Client: A glutamate sits in the middle of a strand of my target, a WYL domain-containing protein from a marine sediment metagenome, with a leucine on one side and a valine on the other. What does a minibinder need at this site?

The target is: MKLYNIASSLILEVASRNDIMDGMHQRRIMELYYDDDEDPGGKGRRWIQMYCYGISKAGNDVVRVYQVGGDTKTIQPGWKLFRVDRMNNLRKLSGTFDESKPLFNPNGDKDMINIHYITQFDN

The starting binder, 77 residues long, is: SRRYRFRGREYSLGVRIKPVRYRGRPRYRLTASASTPEGSVTLRVILTPEQYAILSASREILLEFVLELAEDKMARQ

This is the structural model for those sequences.
């Protein structure tokens, strides 16, 4: 996707269900900008693997991700739970992942009351 | 929704913009649906007040912006 800037700020396209499902079905590495707080610090590009998509206990659409690179409030890769309404400019990269990260739960997510989709692995 | 020709393709396009509170700040949410015989996309964009002022300067500016986004999103699918 071509990123647009208007008034010196990125145009923020919020992730759709289709964007998430398409990336998850293909097990693609994804790029996005995540709105982590009211201050846009940490608003740089992030690269993630998406593992579980559902509804949190608070009633928000969420995705369990493993951040493999990019900007973060912490500088380490790791597991994160993203609110879909804060995921912006989500797009597929050419890379894929064929194996889950350690601690992946293929049966659900402890922080979700409802599951839309869990990434499937062959084997 | 209305029909528009853009870069040799005809789109059926609906666009709505409404003021919203986004993470406690005033913003505008642009929601658009765009379809062609080949497929369709939906878009949800959060605009700052300054971005909204620029995009709403004319109907043509807004429509071109939305159609470029829709075209790009269709190409990504």
């Amino acid at each position: 996707m071509k990123l647009y800037n208007i008034a010196s700020s990125l145009i923020l396209e919020v992730a759709s269900r289709n964007d998430i499902m398409d990336g998850m079905h293909q097990r693609r590495i994804m790029e996005l900008y995540y709105d982590d707080d009211e201050d846009p610090g940490g608003k740089g590009r992030r690269w993630i693997q998406m593992y579980c998509y559902g509804i949190s206990k608070a009633g928000n659409d969420v995705v369990r991700v493993y951040q493999v690179g990019g900007d973060t409030k912490t500088i380490q890769p790791g597991w994160k739970l993203f609110r879909v309404d804060r995921m912006n400019n989500l797009r597929k990269l050419s890379g894929t992942f064929d194996e889950s990260k350690p601690l992946f739960n293929p049966n659900g997510d402890k922080d979700m009351i409802n599951i839309h989709y869990i990434t499937q692995f062959d084997n | 929704s209305r029909r528009y020709r853009f870069r040799g393709r005809e789109y059926s396009l609906g666009v709505r913009i409404k003021p919203v509170r986004y993470r406690g700040r005033p913003r505008y949410r642009l929601t658009a649906s765009a379809s062609t015989p080949e497929g369709s996309v939906t878009l949800r964009v959060i605009l700052t007040p300054e971005q909204y002022a620029i995009l709403s300067a004319s109907r043509e500016i807004l429509l071109e912006f939305v159609l470029e986004l829709a075209e790009d999103k269709m190409a990504r699918q």

Consultant: Structures and outcomes here are all computed rather than measured, with each effect drawn from comparing predicted interfaces. At the start, that glutamate, target Glu13, forms salt bridges with binder Lys73 and Arg76. The binder's fourth strand pairs with the target strand, Arg44 and Ile46 making backbone hydrogen bonds to target Val14 and Leu12. Binder Tyr22 and Arg23 reach the target loops around Asp85 and Asp35, while the binder's helices lie against the target's N-terminal region.

Client: What does R2E+S35A do, in the binder's first and third strands?

Consultant: Predicted affinity is lower, so the starting design remains the baseline. Neither Arg2 nor Ser35 has a lasting contact with the target, and the variant cannot be placed reliably, so contacts don't explain the loss.

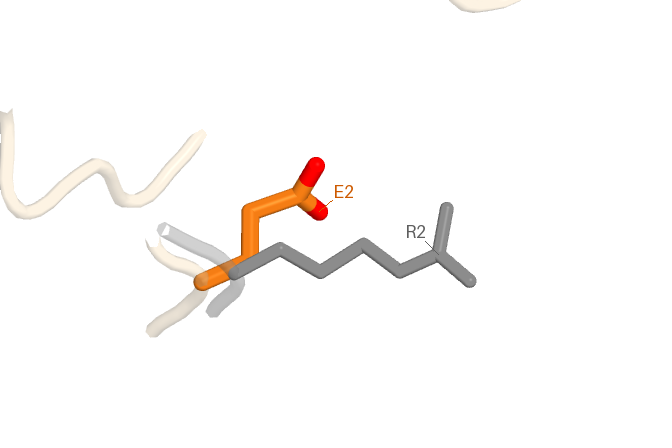
The R2E site, with no target residue near enough to draw; close-ups show old side chains in gray, new ones in orange and target residues in blue. Here and below, any dashes link polar atoms that lie close in one sampled model; the text goes by what most predictions agree on, which may be fewer bonds.

Client: And K18D+V45I, in the second and fourth strands?

Consultant: Predicted affinity is essentially unchanged, and the pair is not kept. Binder Val45 only grazes the target, whereas the larger Ile45 rests against target Ile11 and Glu13. Position 18 stays out of the interface. Elsewhere, binder Tyr22 gains packing on target Leu12 but loses its hydrogen bond to Asp85, so gains and losses may cancel.

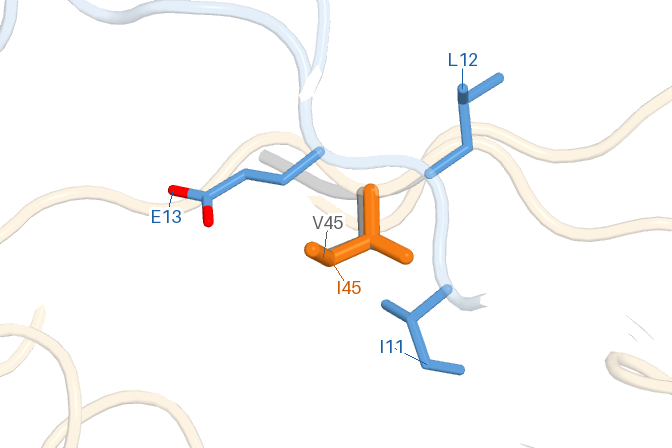
V45I beside target Ile11, Leu12 and Glu13.

Client: How about R23S+Q51N, in a loop and the first helix?

Consultant: This design has far lower predicted affinity and no dependable pose. In the baseline, binder Arg23 forms a salt bridge with target Asp35, and Gln51 hydrogen-bonds to the target backbone at Ile6, Ser9 and Leu10. Serine drops the charge and asparagine shortens the reach, so either could be responsible.

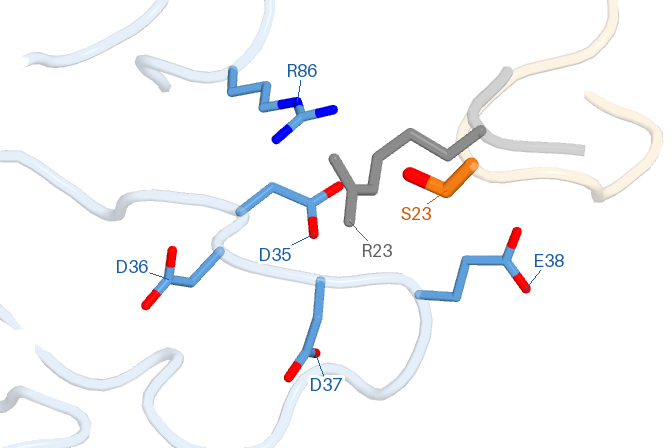
R23S laid onto the baseline pose, near target Asp35, Asp37 and Arg86.

Client: What happens with T42D+V45I, both in the fourth strand?

Consultant: Predicted affinity is higher, and this becomes the baseline. Where Thr42 has no steady partner, Asp42 hydrogen-bonds to target Asn18, whose amide is a natural donor for a carboxylate. Ile45 again meets target Ile11 and Glu13. The pose shifts, bringing binder Tyr22 and Ile46 against target Leu12, moving Arg44 from Val14 to Ser16, and costing Gln51 some hydrogen bonds. The earlier neutral result with V45I suggests that Asp42 matters, but neither mutation is isolated.

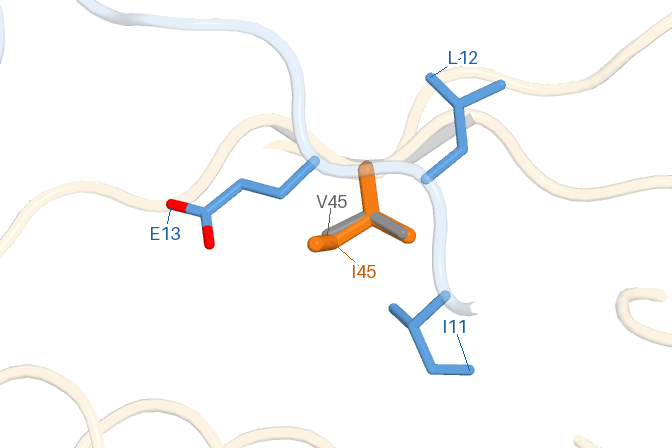
V45I with target Ile11, Leu12 and Glu13.

Client: From there, what about I45V+F65H?

Consultant: It gives lower predicted affinity. In the binder's second helix, Phe65 lies against target Ile11, while the more polar His65 merely brushes Ile6. Val45 still reaches target Ile11 and Glu13, but the pose moves and binder Asp42 loses its bond to Asn18. Poorer hydrophobic cover of Ile11 is one plausible cause.

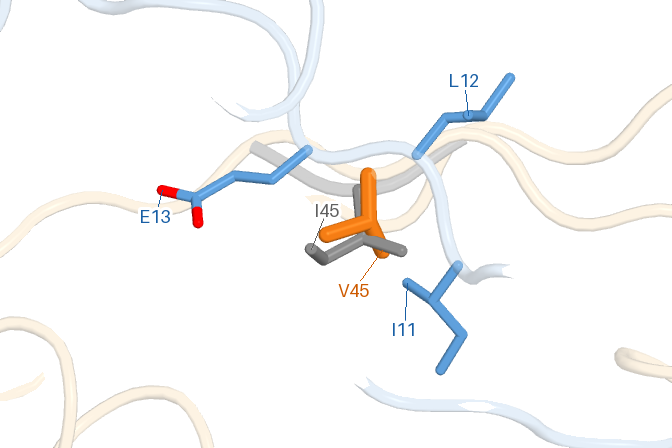
I45V facing target Ile11, Leu12 and Glu13.

Client: And E64Q alone, in the second helix?

Consultant: Predicted affinity is far lower. Binder Glu64 only skims target Met1, and in the shifted pose Gln64 only skims Ile11. Such light contacts don't account for so large a drop, though the charge may help set the helix's position.

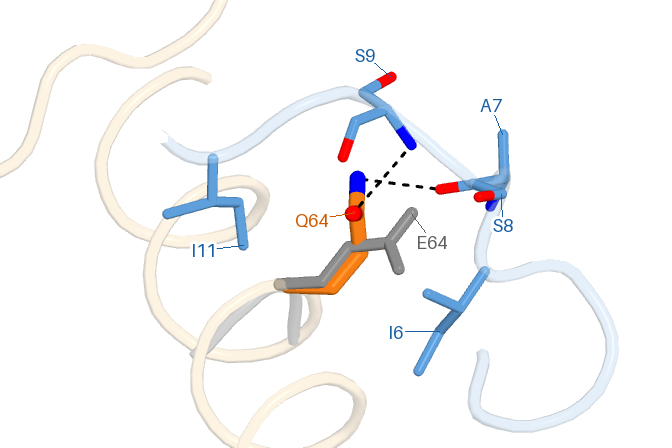
E64Q with the old binder laid onto the new pose, near target Ile6, Ala7 and Ile11.

Client: What does I45V+I61V give?

Consultant: Lower predicted affinity, so both isoleucines stay. Binder position 61, in the second helix, has no lasting target contact either way. Val45 retains only a faint touch on target Ile11 and Glu13. That fits a benefit from isoleucine's extra carbon, although I61V could also disturb the binder's own packing.

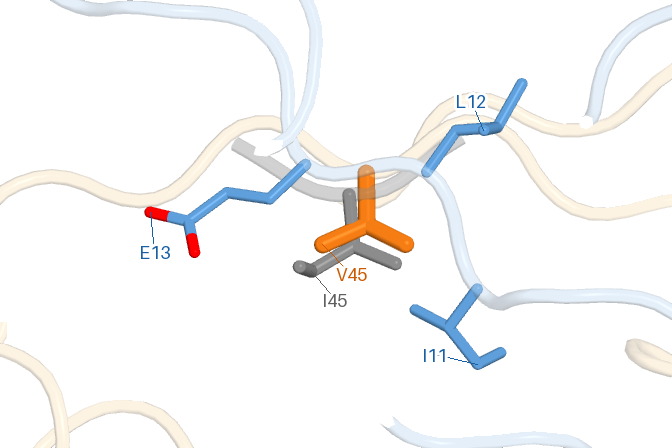
I45V alongside target Ile11, Leu12 and Glu13.

Client: How does R23W+K73R fare?

Consultant: Its predicted affinity is far lower, with no trustworthy placement. In this baseline, binder Arg23 forms salt bridges with target Asp35 and Asp37 and bonds to the Asp35 backbone, while Lys73 pairs with target Glu13 and Asp19. Tryptophan removes a charge that K73R preserves, which makes R23W the likelier cause, without proving it.

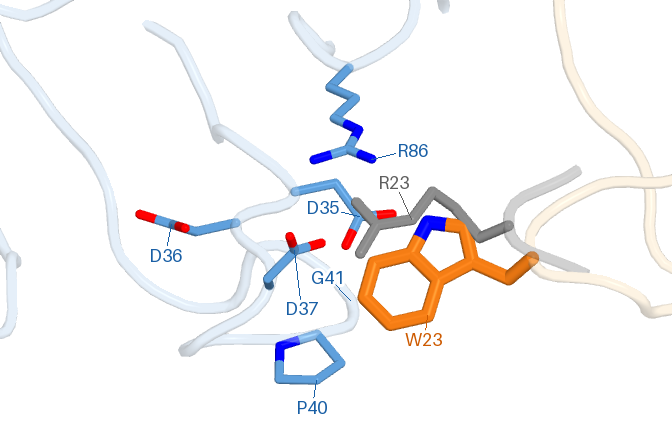
R23W laid onto the baseline pose, near target Asp35, Asp37 and Arg86.

Client: What about P26S, in the third strand?

Consultant: There is no appreciable change in predicted affinity, and the baseline keeps Pro26. Neither proline nor serine engages the target from this position.

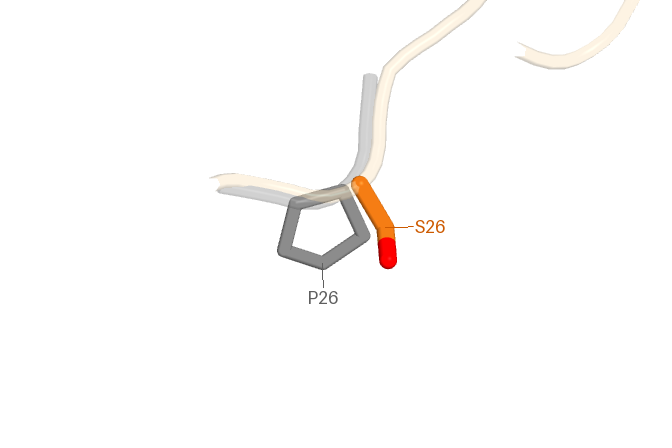
P26S, with no target residue close enough to draw.

Client: And R44Y+E64Q?

Consultant: Predicted affinity comes out far lower. Binder Tyr44 keeps the backbone bond to target Val14 and leans on Val14 instead of Ser16, while Gln64 meets target Leu3. Binder Arg7 also comes near the like-charged target Lys2. Since E64Q alone causes a large drop, the tyrosine need not be at fault.

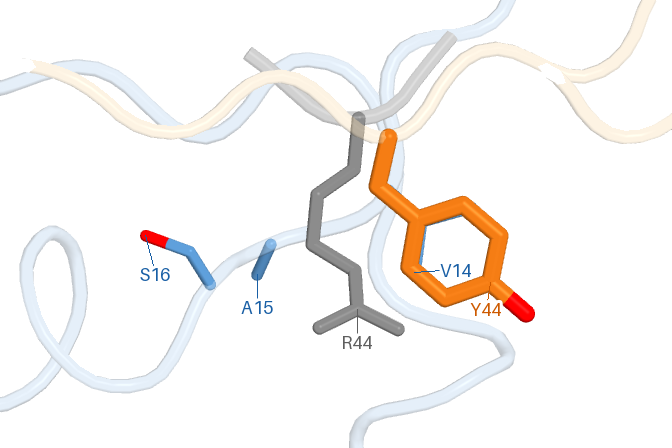
R44Y beside target Val14, Ala15 and Ser16.

Client: What comes of R9Q+R21E, in the second strand?

Consultant: Predicted affinity stays about level, and neither mutation is carried forward. Both binder positions lack steady target contacts before and after, which probably explains why a sizeable change in charge is tolerated.

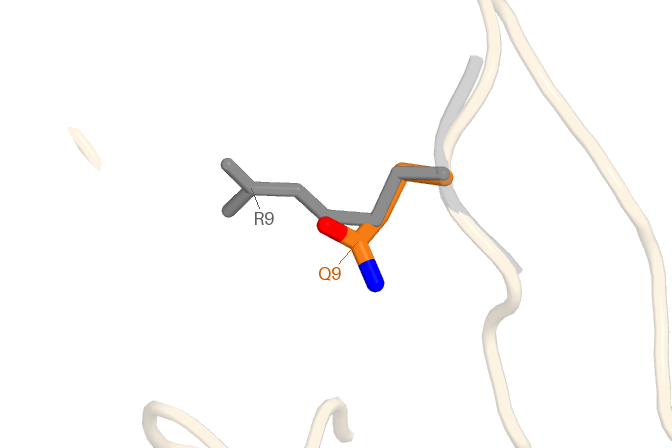
R9Q, with no target residue within drawing range.

Client: How about R23K+I46F?

Consultant: Predicted affinity is far lower, and the pose becomes uncertain. Lysine keeps the charge at binder position 23 but lacks arginine's broad hydrogen-bonding group for target Asp35 and Asp37. Binder Ile46 fits against target Leu12 and Val14, where a phenyl ring might crowd the paired strands. The effects can't be separated.

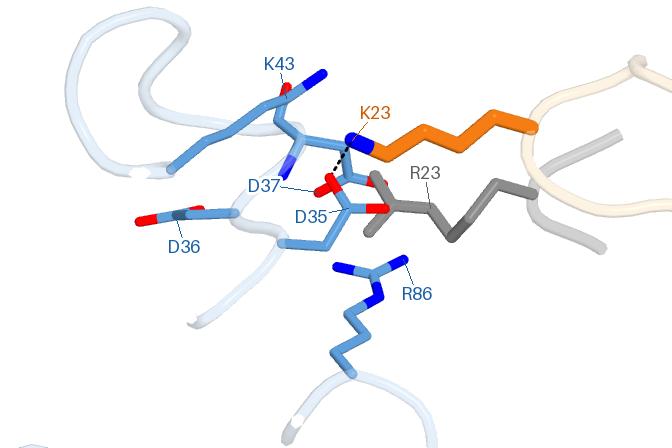
R23K near target Asp35, Asp37 and Arg86.

Client: And tyrosines in the fourth strand, R44Y+I46Y?

Consultant: Far lower predicted affinity again, with no clear binding arrangement. These binder positions supply the backbone bonds to target Val14 and Leu12. Tyr44 preserves its bond in the R44Y+E64Q design, so suspicion leans toward an aromatic ring at 46, or the combined bulk.

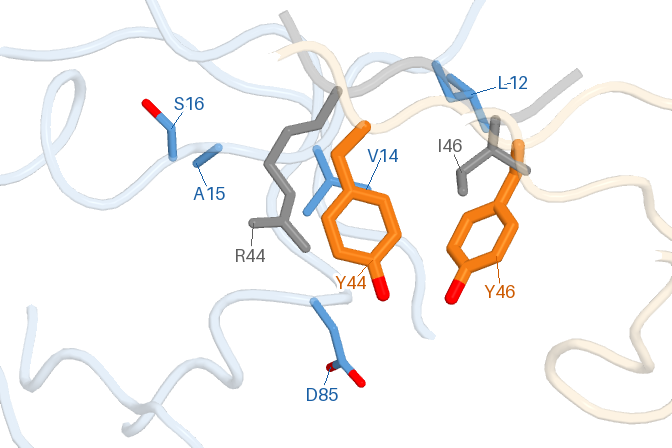
R44Y+I46Y with target Leu12, Val14, Ser16 and Asp85.

Client: What does R23L+Q77I do?

Consultant: It leaves predicted affinity far lower and the complex poorly defined. Binder Gln77, at the chain's end, scarcely reaches target Asp22 and Lys92. Leucine cannot replace Arg23's salt bridges to the acidic loop, which seems the more serious loss.

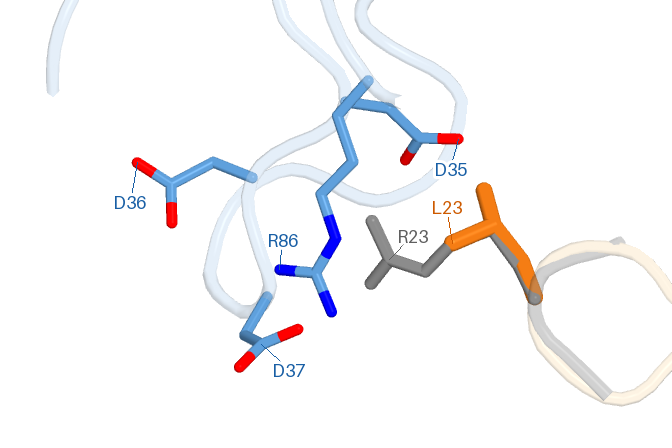
R23L laid onto the baseline pose, beside target Asp35, Asp36, Asp37 and Arg86.

Client: And Y22F, in the second strand?

Consultant: Predicted affinity is lower. Binder Phe22 still sits against target Leu12 and adds Val14, but without the hydroxyl it cannot hydrogen-bond to the backbone of Asp85. As this is a single mutation, it suggests that the bond is worth more than the added packing.

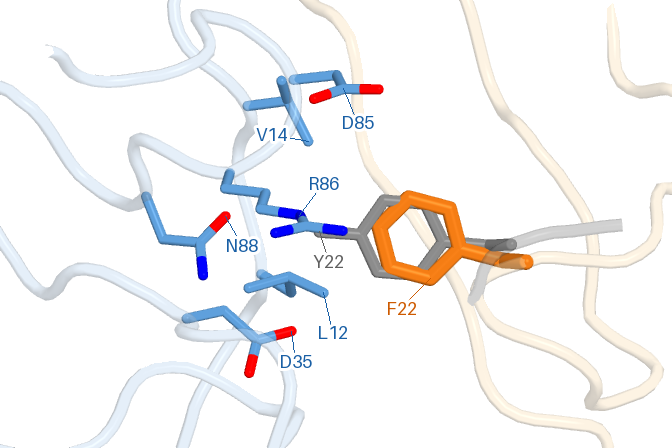
Y22F among target Leu12, Val14 and Asp85.

Client: What about L43N, in the fourth strand?

Consultant: That mutation makes predicted affinity far lower, and no convincing pose emerges. Binder Leu43 hardly touches target Glu13, so direct contact doesn't explain it. Asparagine is polar and a poor strand former, and may unsettle the strand that pairs with the target.

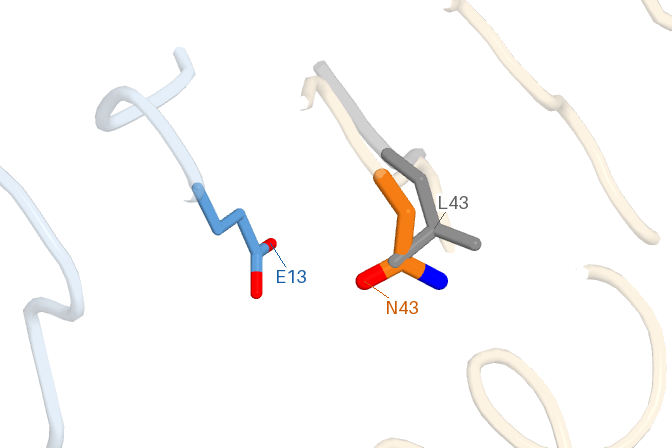
L43N laid onto the baseline pose, near target Glu13.

Client: And R44I, next door?

Consultant: Predicted affinity is higher, making this the baseline. Binder Ile44 keeps the backbone bond to target Val14 and packs against both Val14 and Ser16, where Arg44 packs only against Ser16. Binder Glu68 also gains contact with target Tyr4. Tyrosine reaches Val14 too, but isoleucine is compact, beta-branched and strand-favoring, which plausibly suits this pairing.

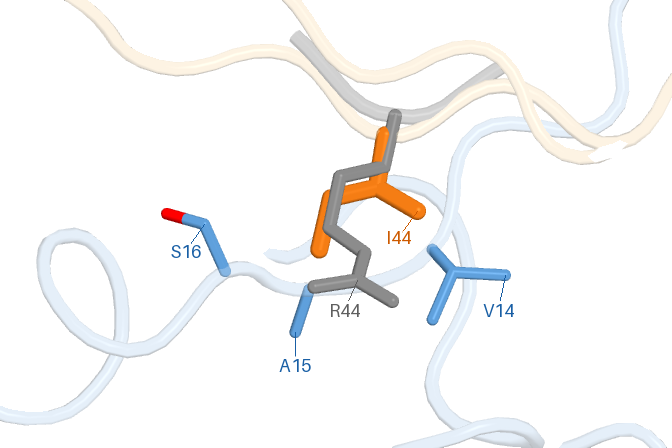
R44I beside target Val14, Ala15 and Ser16.

Client: How does Y22V+D42E compare?

Consultant: Its predicted affinity is lower, and the baseline stands. Binder Val22 loses the tyrosine's packing on target Leu12 and Asp85, along with the hydrogen bond. The longer Glu42 rests on target Ser16 instead of bonding to Asn18. Either loss could contribute.

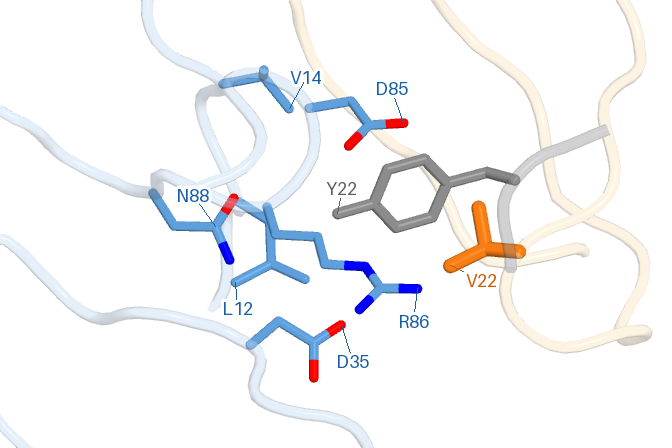
Y22V with target Leu12, Val14 and Asp85.

Client: Which design is best overall?

Consultant: The one carrying T42D+R44I+V45I. Its predicted affinity is far higher than the starting design's, and its interface is modelled with confidence.

Its sequence is: SRRYRFRGREYSLGVRIKPVRYRGRPRYRLTASASTPEGSVDLIIILTPEQYAILSASREILLEFVLELAEDKMARQ

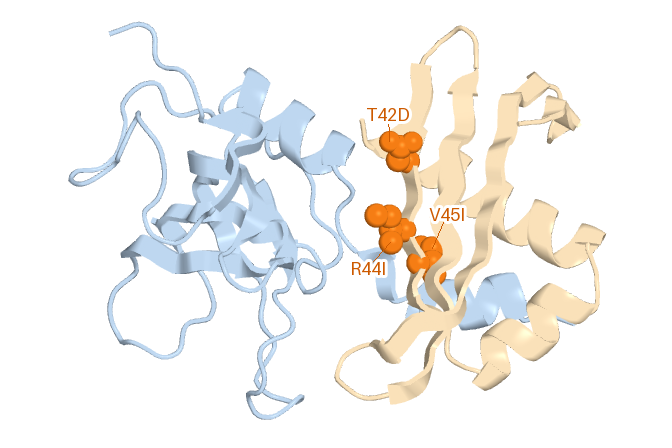
The whole final complex, with the target pale blue, the binder pale orange and side chains that differ from the start as orange spheres.

Client: So what does this target want from a binder?

Consultant: The predictions favor a binder strand paired with target Leu12 through Val14, with isoleucines at 44, 45 and 46 covering target Val14, Ile11 and Leu12, and a short acidic side chain at 42 reaching target Asn18. Beside it, they favor Tyr22, whose hydroxyl meets the target's Asp85 backbone, and Arg23 against target Asp35 and Asp37. From the second helix, Phe65 covers target Tyr4 and Ile11, Lys73 and Arg76 offer positive charge to target Glu13, and Lys73 also pairs with Asp19.

Single mutations argue against removing the Tyr22 hydroxyl, putting asparagine at 43 or swapping Glu64 for glutamine. Replacing Arg23 or placing an aromatic ring at 46 also looks unfavorable in the predictions, though that evidence comes only from paired mutations.